Target, a Raf-like protein from Bifidobacterium: MGKTVVGSISARFAELRRKLGVMQEFLVQCGGIGEDHRFFTEFTGRGDDISPSFHLLSIPEGTETLAIVLRDESHPIFGSMTHWLIWNLPVDPDIAANIAKGTRSGRGNARQGVAYGWHRYRGPKPPKGTTHRYVFTVYAVNGELDLGGMTTLRRLRKAMRGKVLGIGRVEGLFE

Starting design, a 64-residue minibinder: MELREVLAKSKAIREWLKEHFRELYRGYRRAAKRETDPEDKAELESEAEKYYRLLMEVLKEMAA

Predicted structure:
């Protein structure tokens, strides 16, 4: 039974995963969201509105860059709305808070796109008396993306097609 | 109407939508003025127009 049976089963399973395009999920911890799943005010439009830190666990092998998308998933008109786009971050398990505003963020070759945050992080600021749910999605990408200043979520997703090795998500509430 | 329904919920939501759409409109309008590529410029102008119309609807409902 030994090596040949075990190796054959493993190889078939790995090949099936590659054929189906199954992405690896990795864990994302966000320094801007507490254990109660709520944003600390510093990282919101009611405070300094700076980007939070992230700690990433089990980033896929072959990752060359990271991308982050923040979406408000409770938008009363559109259902959801993109707050922040950044891509070409250097691969590192730690992403420091307070990414600089601008198309070029000062984090290696990273660039920021066009969303509700225009070339910058834009944190939660829902209507008073309401609670919105916000989701960070971190993408592990197998190369740099050739994208310019007119990059929307749609264009970012198109450029990432076939290049994403894994994703991690973390959500927070704010009112 | 979904926009009108949302606007009816509270003063806080009306004020929020006003500021929200104003910021989106201004951002896209500013970007369109600076853009030199005709296709990108047209896309930015289309986004600005959308948010301008939404902003005008909010202001109209707030005045009523």
């Amino acid at each position: 039974m030994g090596k040949t049976v075990v190796g054959s089963i493993s190889a078939r399973f790995a090949e099936l995963r590659r054929k189906l395009g199954v992405m690896q999920e990795f864990l994302v911890q966000c320094g801007g969201i507490g254990e109660d799943h709520r944003f600390f005010t510093e990282f919101t439009g009611r405070g300094d509105d700076i980007s939070p830190s992230f700690h990433l666990l089990s980033i896929p092998e072959g990752t060359e860059t990271l991308a982050i998308v923040l979406r408000d998933e409770s938008h009363p008109i559109f259902g959801s709305m993109t707050h922040w786009l950044i891509w070409n971050l250097p691969v590192d398990p730690d992403i420091a808070a307070n990414i600089a505003k601008g198309t070029r963020s000062g984090r290696g070759n990273a660039r920021q796109g066009v969303a509700y945050g225009w070339h910058r992080y834009r944190g939660p600021k829902p209507p008073k008396g309401t609670t919105h749910r916000y989701v960070f999605t971190v993408y592990a990408v197998n190369g740099e993306l050739d994208l310019g200043g007119m990059t929307t979520l749609r264009r970012l997703r198109k450029a990432m097609r076939g290049k994403v090795l894994g994703i991690g998500r973390v959500e927070g509430l704010f009112e | 109407m979904e926009l009108r329904e949302v606007l009816a919920k509270s003063k806080a939501i009306r004020e929020w939508l006003k500021e929200h759409f104003r910021e989106l409109y201004r951002g896209y309008r500013r970007a369109a003025k600076r853009e030199t590529d005709p296709e990108d410029k047209a896309e930015l102008e289309s986004e600005a127009e959308k948010y301008y119309r939404l902003l005008m609807e909010v202001l109209k409902e707030m005045a009523a």

The site is built mostly from target loops. At one end, P76, I77 and P127 meet the binder's first helix and the start of its second. That second helix continues across target H75, M81, Y116 and W118, while the third reaches F78, M150 and, on a target helix, R155.

All structures and outcomes here are a model's predictions, plausible but untested by experiment. Each mutant is compared with the baseline, the best design up to that point.

## Mutant 1: position 44

With L to F at position 44, computed binding goes up. Both side chains rest against target M150 from the binder's third helix, but the broad aromatic ring may fit the flexible, sulfur-containing methionine better. F44 enters the baseline.

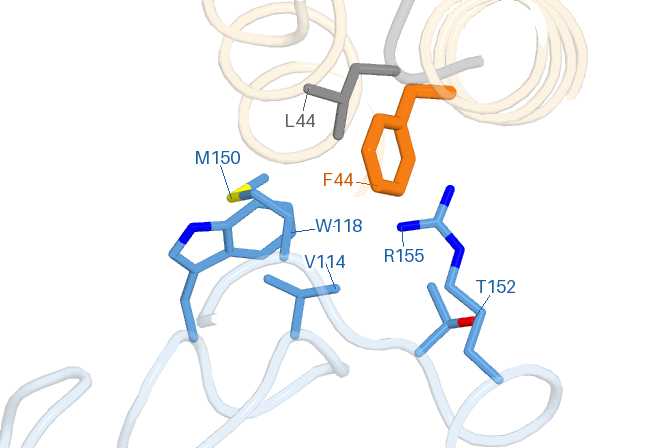
L to F at position 44 near target M150 and T152, with the old side chain gray, the new orange and target residues blue. Throughout, dashed lines are the polar contacts of just the one model drawn; only those that persist from model to model count as bonds in the text.

## Mutant 2: positions 35 and 40

E to A at position 35, together with D to Y at position 40, is predicted to be beneficial. The binder's loop residue 35 loses a faint contact with target M150. Position 40 gives up its salt bridge to target R155, but the tyrosine lies against both R155 and M150. That wider packing could explain the gain, although neither substitution is tested alone. Both are kept.

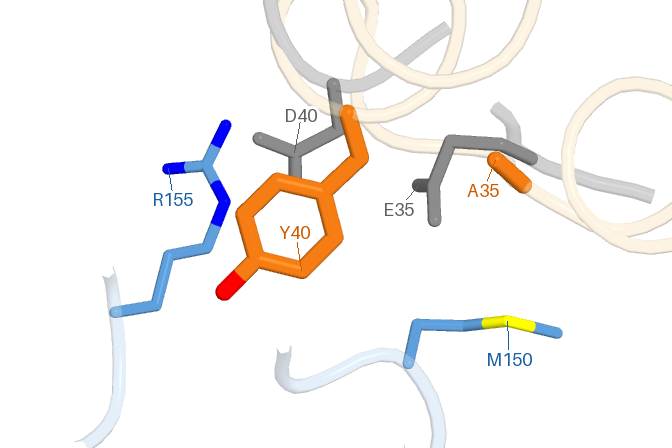
D to Y at position 40 and E to A at position 35, with target M150 and R155.

## Mutant 3: positions 20 and 31

Combining H to V at position 20 with A to M at position 31 is predicted to be neutral. On the second helix, valine forfeits the histidine's hydrogen bonds to target H75 and Y116. Methionine extends the alanine's contact with target W118 to V114, H119 and M150. A loss and a gain may cancel, or both may matter little. The baseline stands.

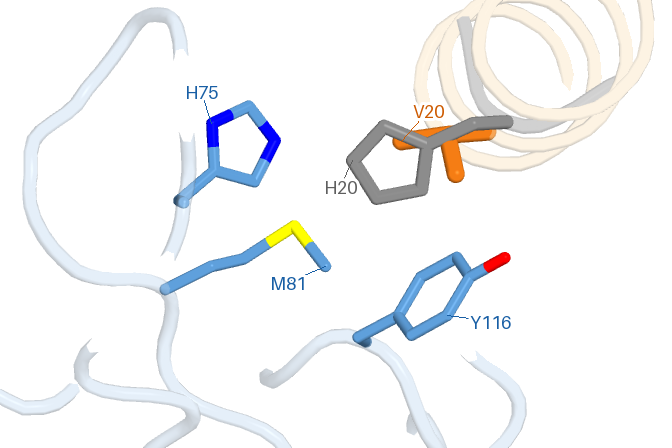
H to V at position 20, with target H75, M81 and Y116.

## Mutant 4: position 1

R in place of M at position 1 leaves computed binding about level and is not kept. The terminal methionine only grazes target P76 and I77, and arginine finds no lasting partner, so little seems to be at stake.

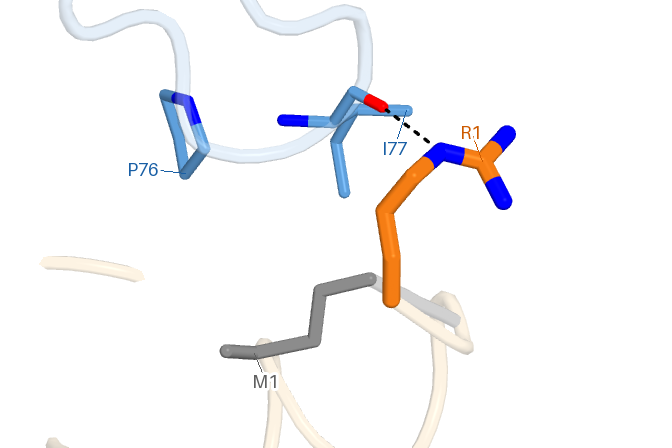
M to R at position 1, with target P76 and I77.

## Mutant 5: positions 44 and 51

F to V at position 44 with Y to W at position 51 makes the binder far less likely to bind, by the model. In the baseline, F44 covers target V114, M150 and T152, whereas valine merely brushes T152. W51 keeps target F78 and adds M81, but binder F21 loses its contact with F78. Uncovering the patch around M150 is a plausible cause, though the bulky tryptophan may share the blame. Both are discarded.

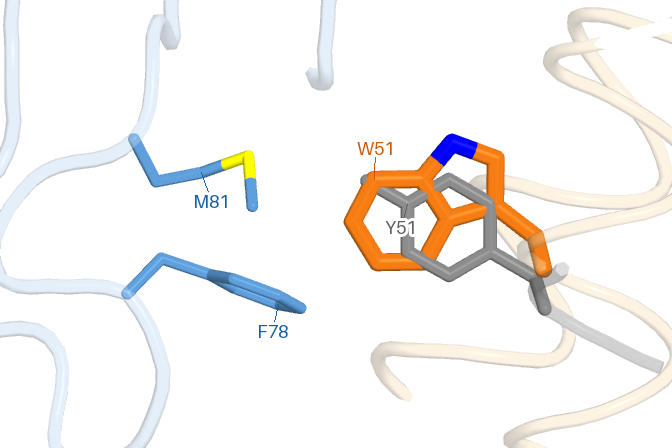
Y to W at position 51, with target F78 and M81.

## Mutant 6: positions 20 and 34

H to L at position 20 plus R to L at position 34 is predicted to be harmful. L20 still touches target H75, M81 and Y116 but cannot form hydrogen bonds to them. L34 settles against target M150, which the arginine scarcely reached. Mutant 3 loses the same hydrogen bonds without a net penalty, so the contacts leave the cause uncertain. Neither is kept.

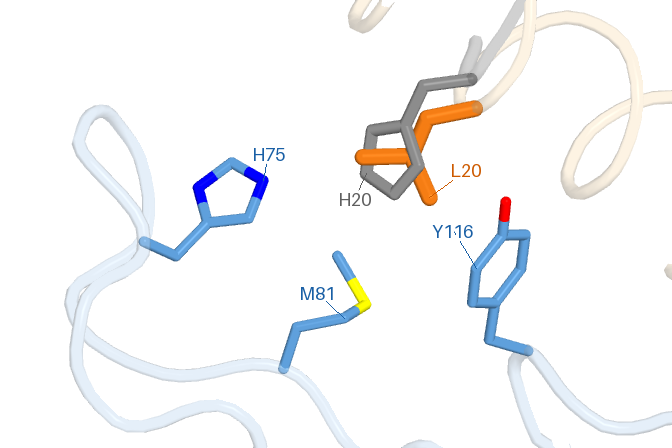
H to L at position 20, with target H75, M81 and Y116.

## Mutant 7: positions 23 and 31

Computed binding goes up with E to D at position 23 and A to V at position 31. The shorter acid retains the salt bridge to target R122 and also nestles against Y116. Residue 31 moves its contact from target W118 to V114 and M150, while binder L24 and Y28 gain contact with W118. Snugger packing may be responsible, but the credit cannot be divided. Both join the baseline.

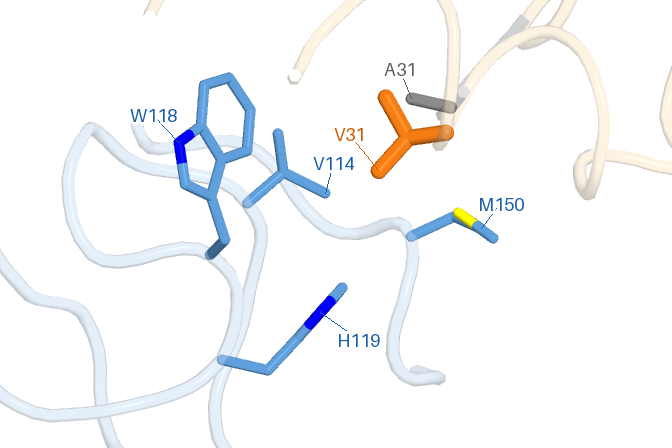
A to V at position 31, with target V114, W118, H119 and M150.

## Mutant 8: positions 16 and 20

W to Y at position 16 with H to S at position 20 is predicted to be harmless. Y16 stays against target P76, P126 and P127, but loses H132 and the tryptophan's hydrogen bond to the K125 backbone. S20 retains only target Y116, including a hydrogen bond. An aromatic face against the prolines may be enough here. The baseline is unchanged.

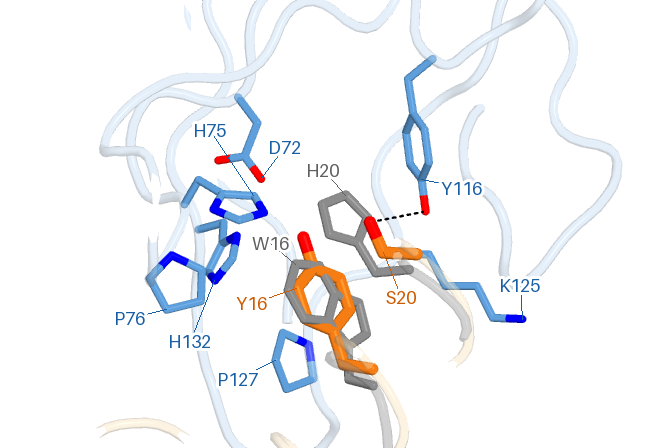
W to Y at position 16 and H to S at position 20, with target H75, P76, Y116, K125, P127 and H132.

## Mutant 9: positions 30 and 54

The model finds no clear change for R to M at position 30 with L to I at position 54. Residue 30 only skims target W118 in either form. Isoleucine meets target F78 more firmly than leucine, apparently to little effect. Neither is adopted.

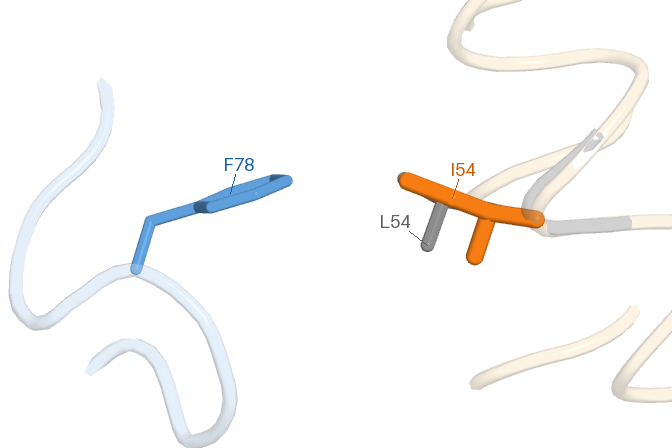
L to I at position 54, with target F78.

## Mutant 10: position 20

H to Q at position 20 is predicted to be neutral. Glutamine preserves the hydrogen bond to target H75 and the packing on M81 and Y116, losing the hydrogen bond to Y116. That bond therefore seems dispensable. H20 stays.

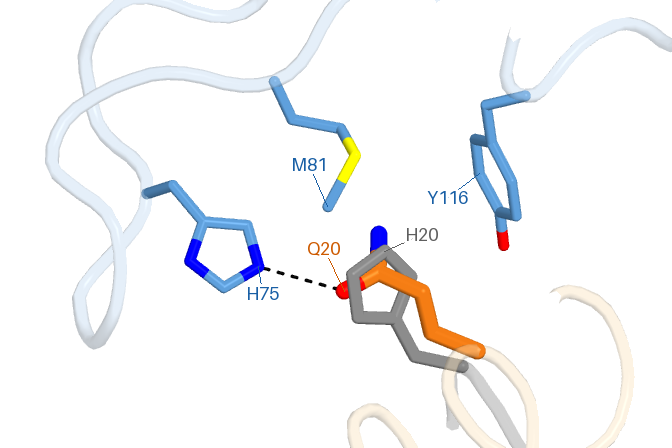
H to Q at position 20, with target H75, M81 and Y116.

## Mutant 11: position 51

After Y to F at position 51, the design is about as likely to bind, by the model. Either ring lies against target F78, suggesting that the hydroxyl contributes little. Y51 remains.

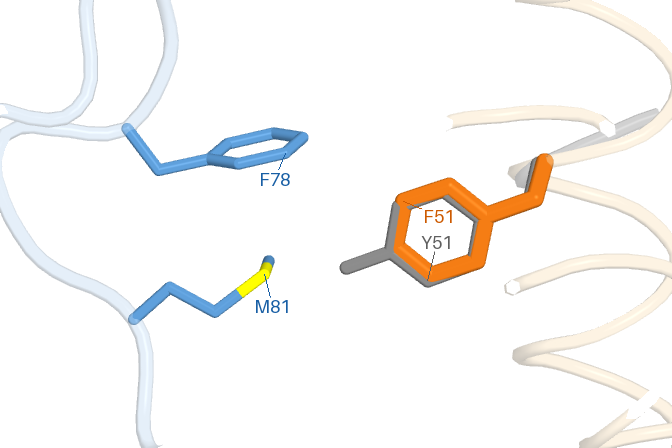
Y to F at position 51, with target F78 and M81.

## Mutant 12: positions 31 and 40

Computed binding holds steady with V to M at position 31 and Y to W at position 40. Methionine adds target W118 and H119 to the valine's partners, V114 and M150. Tryptophan meets target M150 and R155, as tyrosine does. The extra bulk brings no evident benefit and is not kept.

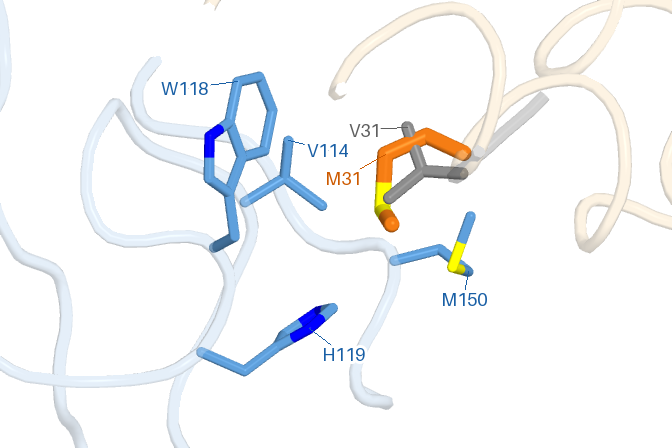
V to M at position 31, with target V114, W118, H119 and M150.

## Mutant 13: position 31

On its own, V to M at position 31 is predicted to be harmless. It again reaches target W118 and H119, yet valine's coverage of V114 and M150 appears sufficient. V31 stays.

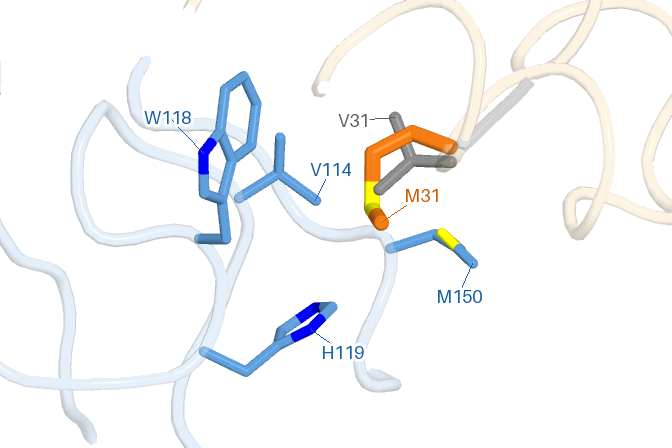
V to M at position 31, beside target V114, W118, H119 and M150.

## Mutant 14: position 1

M to H at position 1 makes no clear difference to computed binding. Like arginine, histidine gives up the faint contact with target P76 and I77, as expected of an end with little role in recognition. M1 remains.

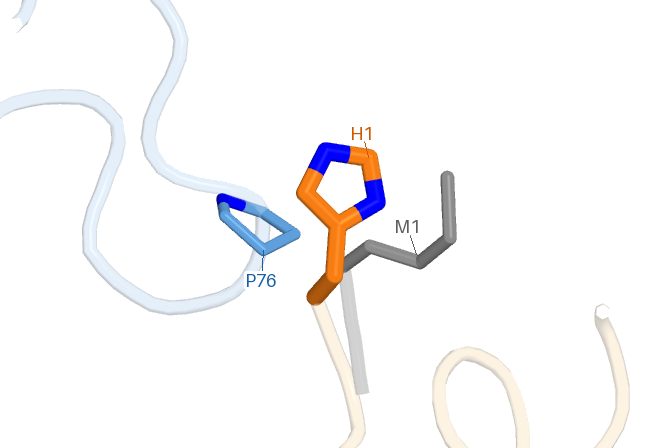
M to H at position 1, with target P76.

## Mutant 15: position 17

L to F at position 17 is predicted to be neutral. Where leucine hardly reaches target I77, the ring contacts H75, P76 and I77. However, binder I13 loses target P127 and T130, and binder W16 loses P76. The larger side chain may gain at its neighbors' expense, and it is not kept.

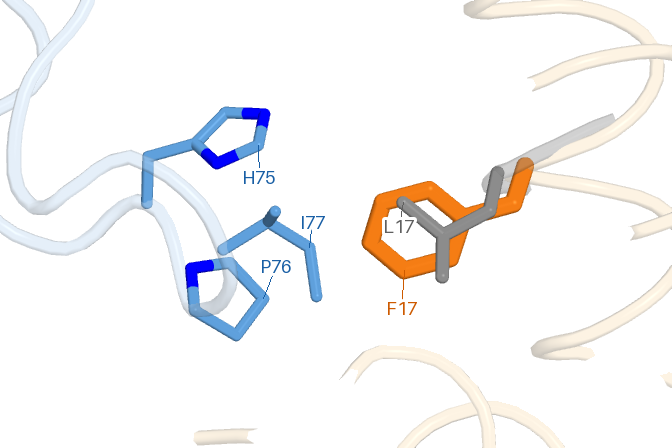
L to F at position 17, with target H75, P76 and I77.

## Mutant 16: position 40

Y to W at position 40 alone leaves computed binding essentially unchanged. Both rings span target M150 and R155, so either seems to suit this mix of nonpolar surface and positive charge. Y40 stays.

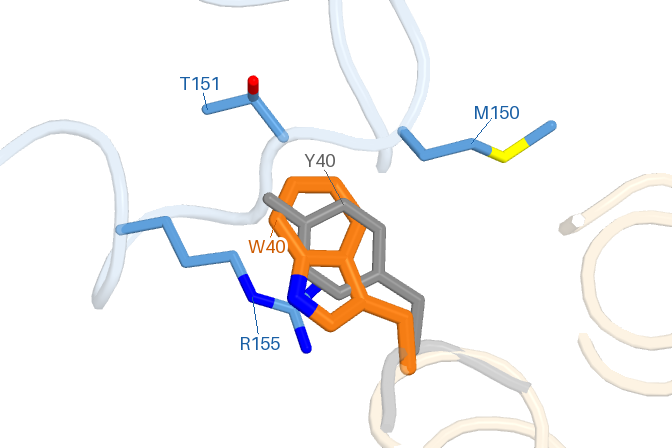
Y to W at position 40, with target M150, T151 and R155.

## Mutant 17: position 12

The model rates A to V at position 12 as neutral. Valine firms up the alanine's slight contact with target P127 and K128, while binder I13 loses target T130, perhaps an even trade. The baseline stands.

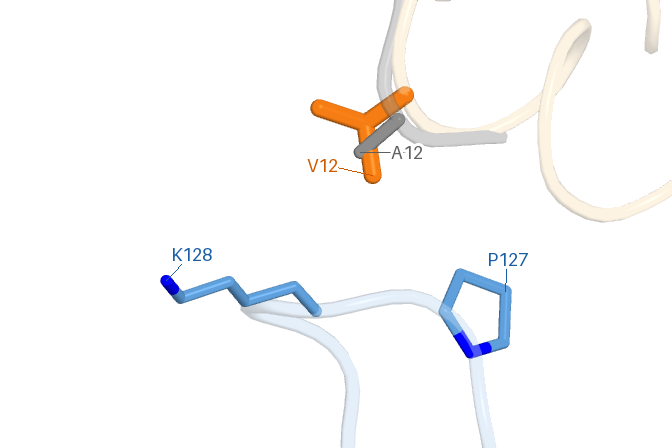
A to V at position 12, with target P127 and K128.

## Mutant 18: positions 16 and 43

W to V at position 16 with E to V at position 43 is predicted to be severely deleterious. The model can no longer place the binder reliably, so no new contacts can be described. The substitutions remove the ring against target P76, P126, P127 and H132, its hydrogen bond to K125, and the salt bridges from binder E43 to target R154 and R155. Either loss, or both, could be responsible. Both substitutions are rejected.

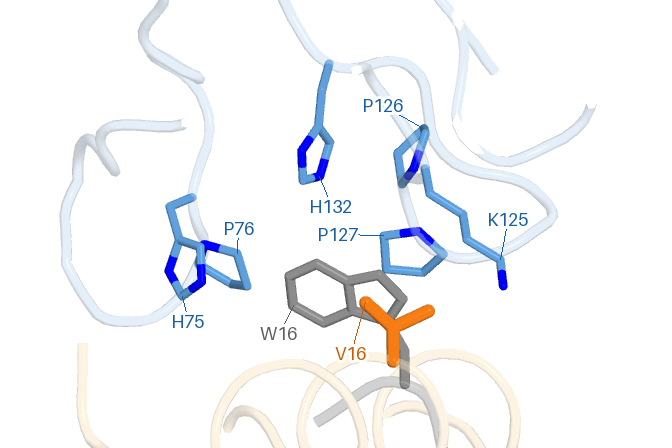
W to V at position 16, with target H75, P76, K125, P126, P127 and H132.

## What this target wants

The best design is mutant 7, carrying D23, V31, A35, Y40 and F44. By the model, it is far more likely to bind than the starting design.

Final design: MELREVLAKSKAIREWLKEHFRDLYRGYRRVAKRATDPEYKAEFESEAEKYYRLLMEVLKEMAA

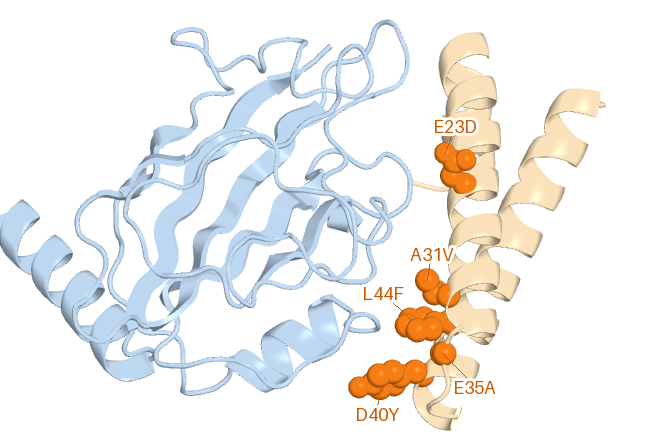
The final complex, with the target pale blue, the binder pale orange and side chains that differ from the start as orange spheres.

The predictions favor nonpolar coverage around target V114 and M150: phenylalanine at binder position 44, valine or methionine at 31, and tyrosine or tryptophan at 40, which also meets target R155. At the other end, they favor an aromatic residue at 16 against the target's prolines. The preferred design has acids at 23 and 43 facing target R122, R154 and R155.

Tyrosine or phenylalanine at 51 suits target F78. Binder L3, V6, I13, F21, L24 and Y28 supply further packing but are never varied. Position 20 accepts histidine or glutamine, and position 1 appears indifferent.

The predictions argue most strongly against V16 with V43, and V44 with W51, both of which shrink a well-packed aromatic residue. L20 with L34 is also disfavored. Added bulk at 12, 17, 31 or 40 brings the final design no computed advantage, even where it makes new contacts.